The target is a dinitrogenase iron-molybdenum cofactor biosynthesis domain-containing protein from Clostridia.

Target sequence: MGCIAVKVAIAKWENSISPLFDVSRELLVAEVERGQAITRRLVRFVEGDWFSRIEQVVNQGVETLICGGISDFYYRHLLARGIRVIPWVTGEVEEVLQAFGQNELSGKKFAMPGSGRWRRRCRGGW

Starting nanobody (VHH), numbered sequentially along the chain: QVQLQESGGGLVQPGGSLRLSCAASGSGVIILLMGWYRQAPGKQREQVATIDYNGKEYYADSVKGRFTISRDNAKNTVYLQMNSLKPEDTAVYYCNAFYRAPSGRNPLSWGQGTQVTVSS

The two are predicted to dock like this:
């Protein structure tokens, strides 16, 4: 097993994981080594089109994006650029970062509400 | 596939209140999030408030304590109650919905926006 630092971006809203990547204003970019975040840097998105938004993530050199909701459009484009996407995450940014580093992000408390299988066609709404 | 119709914008004096509404229409979808966003002239669009499937509410710090998001599940409608309005709240307010379509995909739909103007 290597001891190489992993570079991760977290889409954020204030101190929380942004509920929707498509419109989030900020990324926390962190390097995680041996389960610990060793660097943290705040990146604010500059206004632009969808391509500019993708480029701004790619230019951070991250291998992984952690986010809440994300449209299929952005999900597919980020994957095509070689970025692993961990979607459907909720919680406070620092708790999420710590859980990521400890490989505990799959816990129930970090699962975005409504992210399960929802195929009930009879409701047509909430 | 989800269509959104905002209403309730207008002109109001500082300290006043407005209530925005956003009605969602579409069949066979499951709404995961609805939210309010705003864009003032010459500025980037910003997140204002979001409500998720379970009713958890998210607010920008600049509006906490003054704005309240809520929903009416029977009408598939989300509201933004805006109190203690300030000139810096002046913007076009947009509603969006992030949802699961019958195809299994997760599209994001936007409304066309409603103008809120706060001036003395």
């Amino acid at each position: 097993m290597g001891c190489i630092a992993v570079k991760v971006a977290i889409a954020k809203w204030e101190n929380s994981i942004s509920p929707l990547f498509d419109v989030s204003r900020e990324l926390l970019v962190a390097e995680v080594e041996r389960g610990q975040a060793i660097t943290r840097r705040l990146v604010r998105f500059v206004e632009g089109d969808w391509f500019s938004r993708i480029e701004q993530v790619v230019n951070q050199g991250v291998e992984t994006l952690i986010c809440g909701g994300i449209s299929d459009f952005y999900y597919r484009h980020l994957l095509a650029r070689g970025i692993r996407v961990i979607p459907w995450v909720t919680g406070e940014v620092e708790e999420v970062l710590q859980a990521f580093g400890q490989n505990e992000l799959s816990g129930k408390k970090f699962a975005m509400p409504g992210s399960g299988r929802w195929r009930r066609r009879c409701r047509g709404g909430w | 596939q989800v269509q959104l119709q905002e209403s309730g914008g207008g002109l109001v004096q500082p300290g006043g209140s407005l209530r925005l509404s956003c009605a969602a229409s579409g069949s066979g979808v499951i709404i995961l999030l609805m939210g309010w966003y705003r864009q003032a002239p010459g500025k980037q669009r910003e997140q204002v408030a979001t409500i998720d499937y379970n009713g958890k509410e998210y607010y920008a710090d600049s509006v906490k304590g003054r704005f309240t998001i809520s929903r009416d599940n029977a009408k598939n409608t989300v509201y933004l109650q805006m109190n203690s309005l300030k000139p810096e709240d002046t913007a076009v307010y947009y509603c969006n919905a992030f949802y699961r379509a019958p195809s299994g995909r997760n599209p994001l739909s936007w409304g066309q926006g409603t103008q809120v103007t706060v001036s003395s």

All structures and effects on binding described here come from a computational model, not from measurement.

The first trial makes the replacements R105K/N106R in the binder's CDR3, and it underperforms the starting design in silico. R105 rests against target D72, whereas lysine only grazes it. R106 still lies against target W88 but lacks the asparagine's main-chain pairing with target D72. Either loss could loosen the loop, and the starting design is kept.

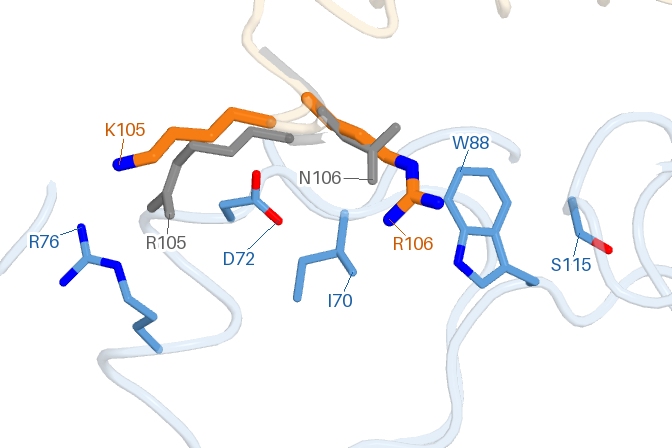
R105K/N106R near target D72, R76 and W88, with old side chains in gray, new ones in orange and target residues in blue. The close-ups each come from a single predicted structure, whose polar contacts are dashed; the text counts only contacts that most of the models share.

For N54S/R105W, the predicted effect is strongly negative. In CDR2, serine meets target P113 as asparagine does, while the tryptophan in CDR3 hardly reaches target D72. Binder Y53 also comes away from target G114. A bulky ring may suit the polar surroundings of position 105 poorly, but the two replacements cannot be judged separately.

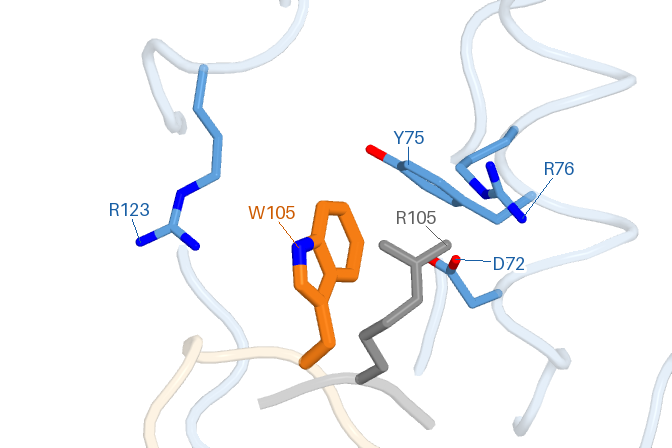
R105W with target D72, Y75, R76 and R123.

V29N/Y53R, in CDR1 and CDR2, outperforms the starting design in silico. Position 29 gives up a backbone hydrogen bond to target G125. Position 53 leaves target G114 to lie against target W126 and hydrogen-bond to its backbone. Arginine's long stem and donor-rich tip suit that double role, which plausibly contributes to the gain. Both replacements are carried forward.

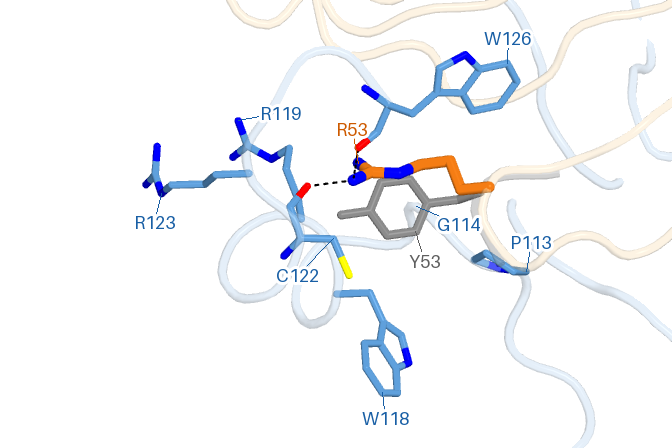
Y53R with target P113, G114, W118 and W126.

The CDR1 replacement I31N has a negative predicted effect. In the best design so far, I31 sits against target W126 and forms a backbone hydrogen bond with target G125. Asparagine makes no lasting contact, and binder M34, R53 and R71 lose their packing against that tryptophan too. The hydrophobic isoleucine appears to help seat the ring among them.

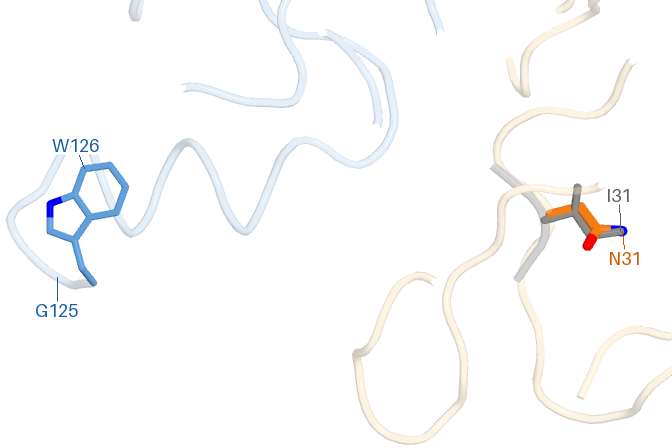
I31N with target G125 and W126.

With P107D in CDR3, the predicted effect is positive, and the replacement is kept. Proline has no stable contact with the target, and aspartate only brushes target S71. Binder V78 and L108 lose contact with target W126 and D22, respectively. The contacts do not explain the gain, though removing proline may free the loop's backbone.

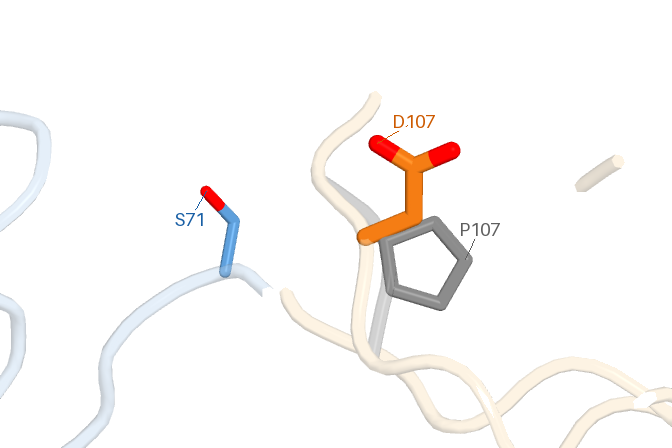
P107D with target S71.

I30L/L33F in CDR1 underperforms the best design so far by a wide margin in silico. Position 30 shifts from target C122 to W126. L33 covers a hydrophobic patch of target P19, L20 and M112, and phenylalanine trades P19 for target G69. The ring may be the wrong size for this patch, although I30L could share the blame.

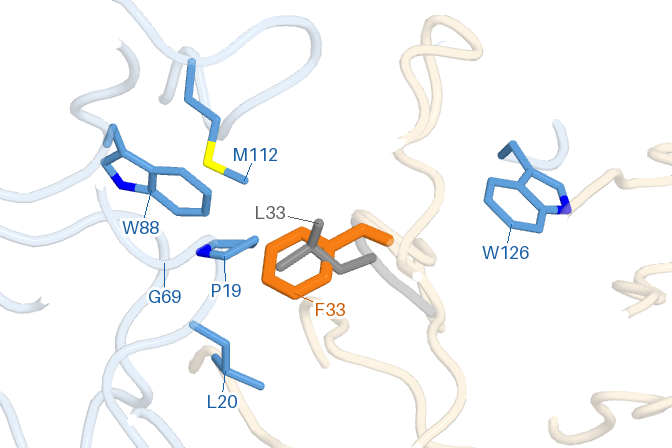
L33F with target P19, L20, G69 and M112.

I30D on its own leaves the prediction essentially unchanged and is not adopted. Isoleucine touches target C122, while aspartate finds no steady partner. That hydrophobic contact therefore seems to contribute little, unlike the one made by the binder's neighboring I31.

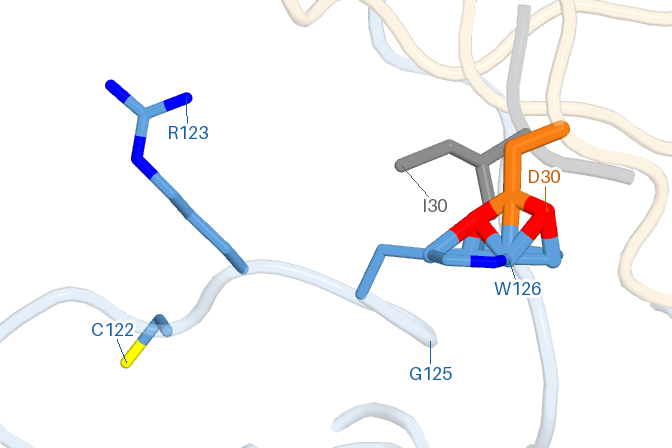
I30D with target C122, R123, G125 and W126.

The predicted effect of I30E/L33Y is strongly negative. Glutamate loses target C122, and tyrosine keeps target P19 but loses L20 and M112. Since an acidic residue at position 30 is tolerated in the preceding trial, the likelier cause is the bulky, hydroxyl-bearing ring on the hydrophobic patch, though it is not tested alone.

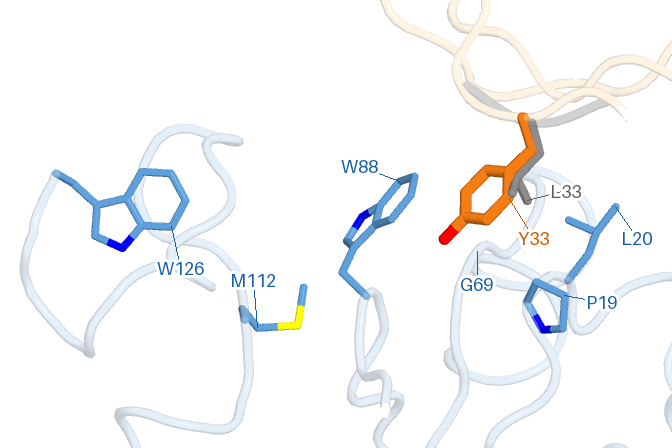
L33Y with target P19, L20 and M112.

Y59I/R105G, in CDR2 and CDR3, outperforms the best design so far in silico and takes its place. Position 59 only skims target W13 and E14 with either side chain. Glycine gives up most of the contact with target D72 but removes a positive charge near target R76. Elsewhere, binder Y58 gains a hydrogen bond to target T90, and binder I30 and R53 reach target W118 and P113, respectively. Less repulsion may help, but it is unlikely to be the whole explanation, since R105W also removes the charge.

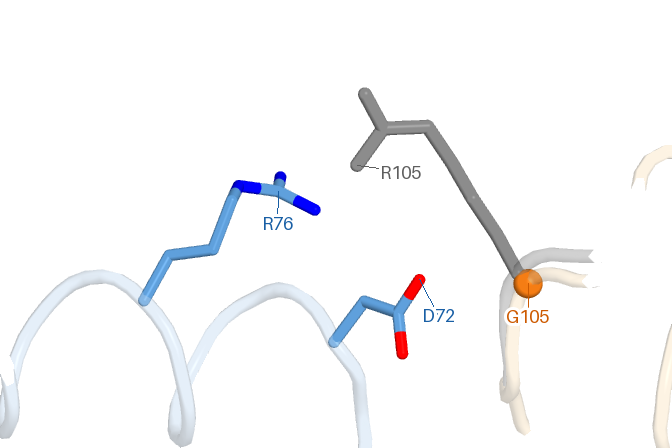
R105G with target D72 and R76.

N54T/I59Y, both in CDR2, has a negative predicted effect. Threonine keeps the contact with target P113, and the restored tyrosine stays at the fringe of target W13 and E14. However, binder D52 loses target P113 and binder A60 loses target W13. Each replacement may be disturbing a neighbor.

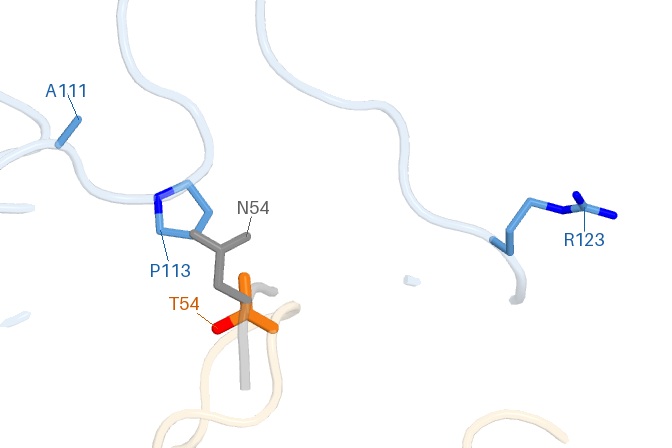
N54T with target A111, P113 and R123.

R53H performs about as well in silico as the best design so far, which retains its arginine. Histidine loses target W118 but preserves the packing against target P113 and W126 and the hydrogen bond to the W126 backbone. A smaller hydrogen-bond donor can apparently do much the same job.

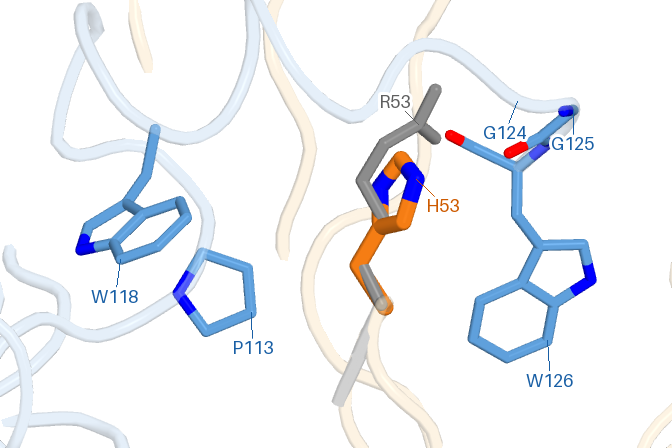
R53H with target P113, W118 and W126.

The CDR2 pair D52N/I59Y underperforms in silico. D52 rests on target P113, whereas asparagine only grazes it, and binder R100 now lies near the like-charged target R119. Position 59 remains marginal. Both trials that restore Y59 fare worse, which hints that isoleucine is preferable, but each includes another replacement.

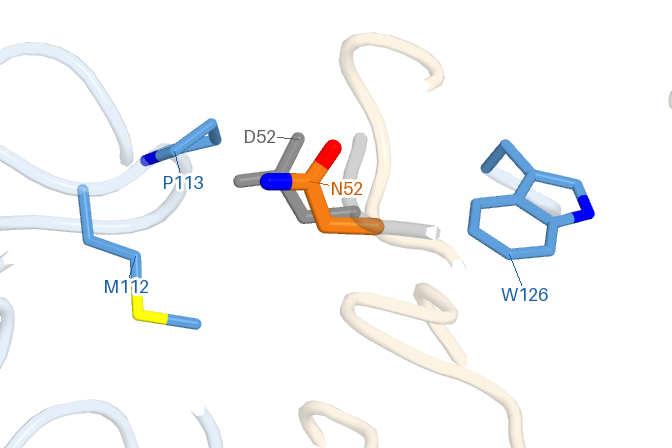
D52N with target M112, P113 and W126.

For I59L, the predicted effect is neutral, so isoleucine stays. Both side chains make only glancing contact with target W13 and E14, and these similar aliphatic residues seem interchangeable here. Binder I30 loses target W118 at no evident cost.

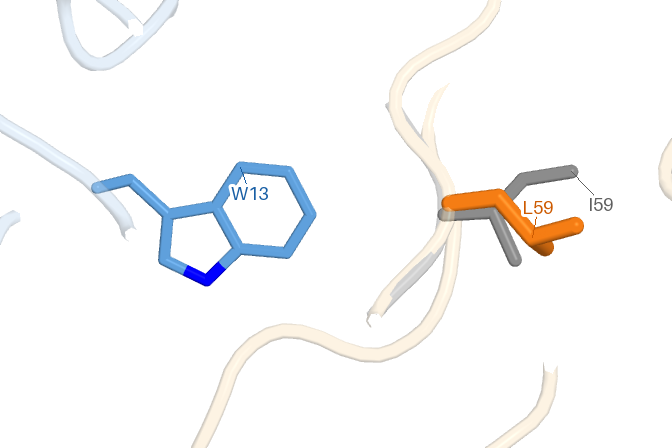
I59L with target W13.

I59S/F98W falls far short of the best design so far in silico. Serine remains at the edge of the interface. In CDR3, tryptophan touches the same target residues as phenylalanine: L20, G69, I70 and W88. Farther off, binder I31 loses target W126 and binder R53 loses target P113. The local contacts do not explain the drop; the larger ring may shift the binder, or serine may unsettle CDR2.

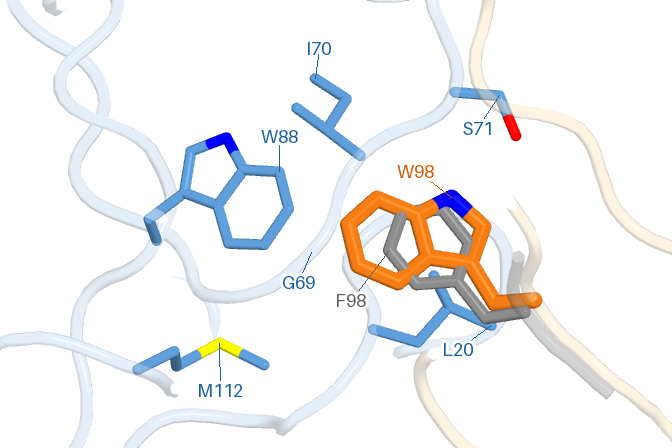
F98W with target L20, G69, I70 and W88.

R53S/G105N makes no appreciable difference in silico and is not carried forward. Serine is left with a faint contact to target P113 and none to W118 or W126. Asparagine at 105 settles against target D72 and hydrogen-bonds to target R76. A loss in CDR2 may be offset by a gain in CDR3, or both effects may be small.

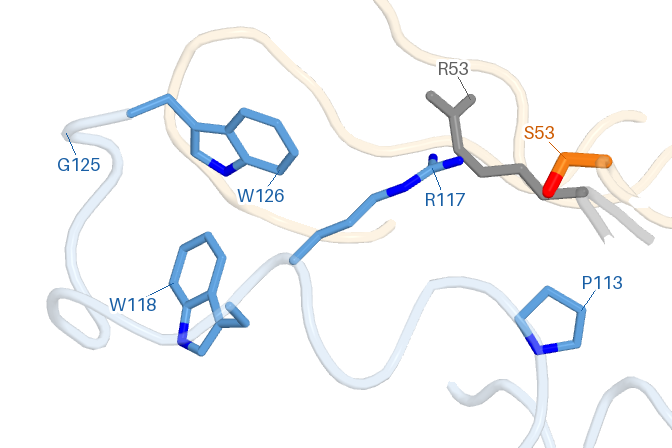
R53S with target P113, W118 and W126.

The single replacement L33A has a negative predicted effect. Leucine lies against target P19 and L20, while alanine reaches neither and only brushes target W126. This isolates position 33 and suggests that a methyl group is too small to cover the hydrophobic patch.

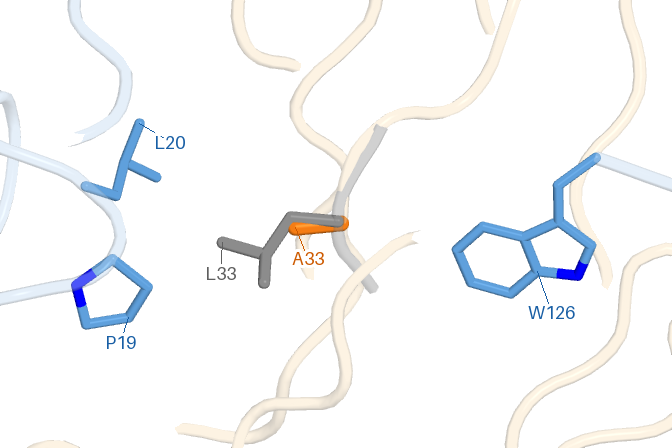
L33A with target P19, L20 and W126.

R53W underperforms the best design so far in silico. Tryptophan keeps target P113 but loses target W118 and W126, including the backbone hydrogen bond, and binder I31 also parts from target W126. Because histidine is tolerated, as is serine alongside G105N, the ring's bulk may matter more than the missing bond.

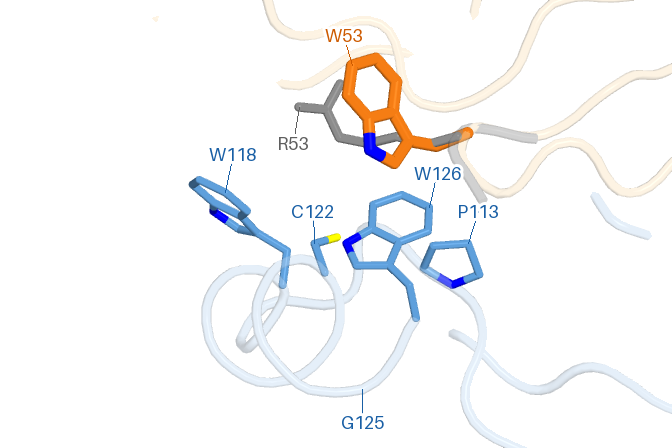
R53W with target P113, W118 and W126.

With L33T/R53Y, the predicted effect is negative. Neither new side chain holds a stable contact, so position 33 loses target P19 and L20, and position 53 loses target P113, W118 and W126. Binder I31, R71 and N73 also let go of target W126. The result agrees with those for a short residue at 33 and a large ring at 53, without showing which costs more.

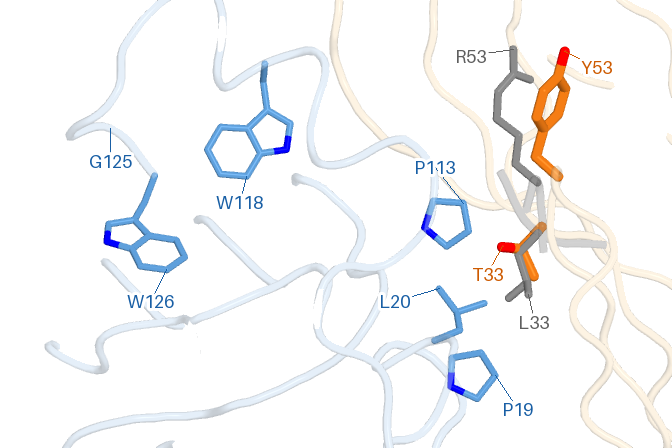
L33T/R53Y with target P19, L20, P113 and W126.

The best design overall carries V29N/Y53R/Y59I/R105G/P107D. It greatly outperforms the starting design in silico, and its interface is modelled with confidence.

Final sequence: QVQLQESGGGLVQPGGSLRLSCAASGSGNIILLMGWYRQAPGKQREQVATIDRNGKEYIADSVKGRFTISRDNAKNTVYLQMNSLKPEDTAVYYCNAFYRAPSGGNDLSWGQGTQVTVSS

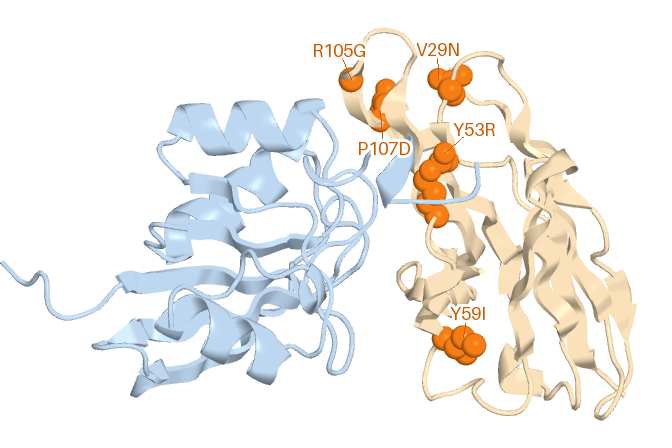
The final complex, with the target in pale blue, the binder in pale orange and the side chains that differ from the start as orange spheres.

The predictions favor a binder that meets this target's hydrophobic surfaces with side chains of closely matched size. That means leucine at 33 for target P19 and L20, phenylalanine at 98 for target L20, G69, I70 and W88, and isoleucine at 31 for target W126. At 53, arginine or histidine can both lie against target W126 and hydrogen-bond to its backbone. Binder Y58 on target W13, P19 and T90, binder N106 on target D72, and framework contacts with target V23 and R25 also support the modelled interface, though none is tested alone.

At the edges, the predictions favor aspartate over proline at 107. They are compatible with isoleucine or leucine at 59 and a small, uncharged residue at 105 near target R76, while position 30 can give up its contact. The replacements to avoid are asparagine at 31, alanine at 33 and tryptophan at 53. On the weaker evidence of paired replacements, the predictions also disfavor threonine or an aromatic ring at 33, tyrosine at 53 or 59, and tryptophan at 98.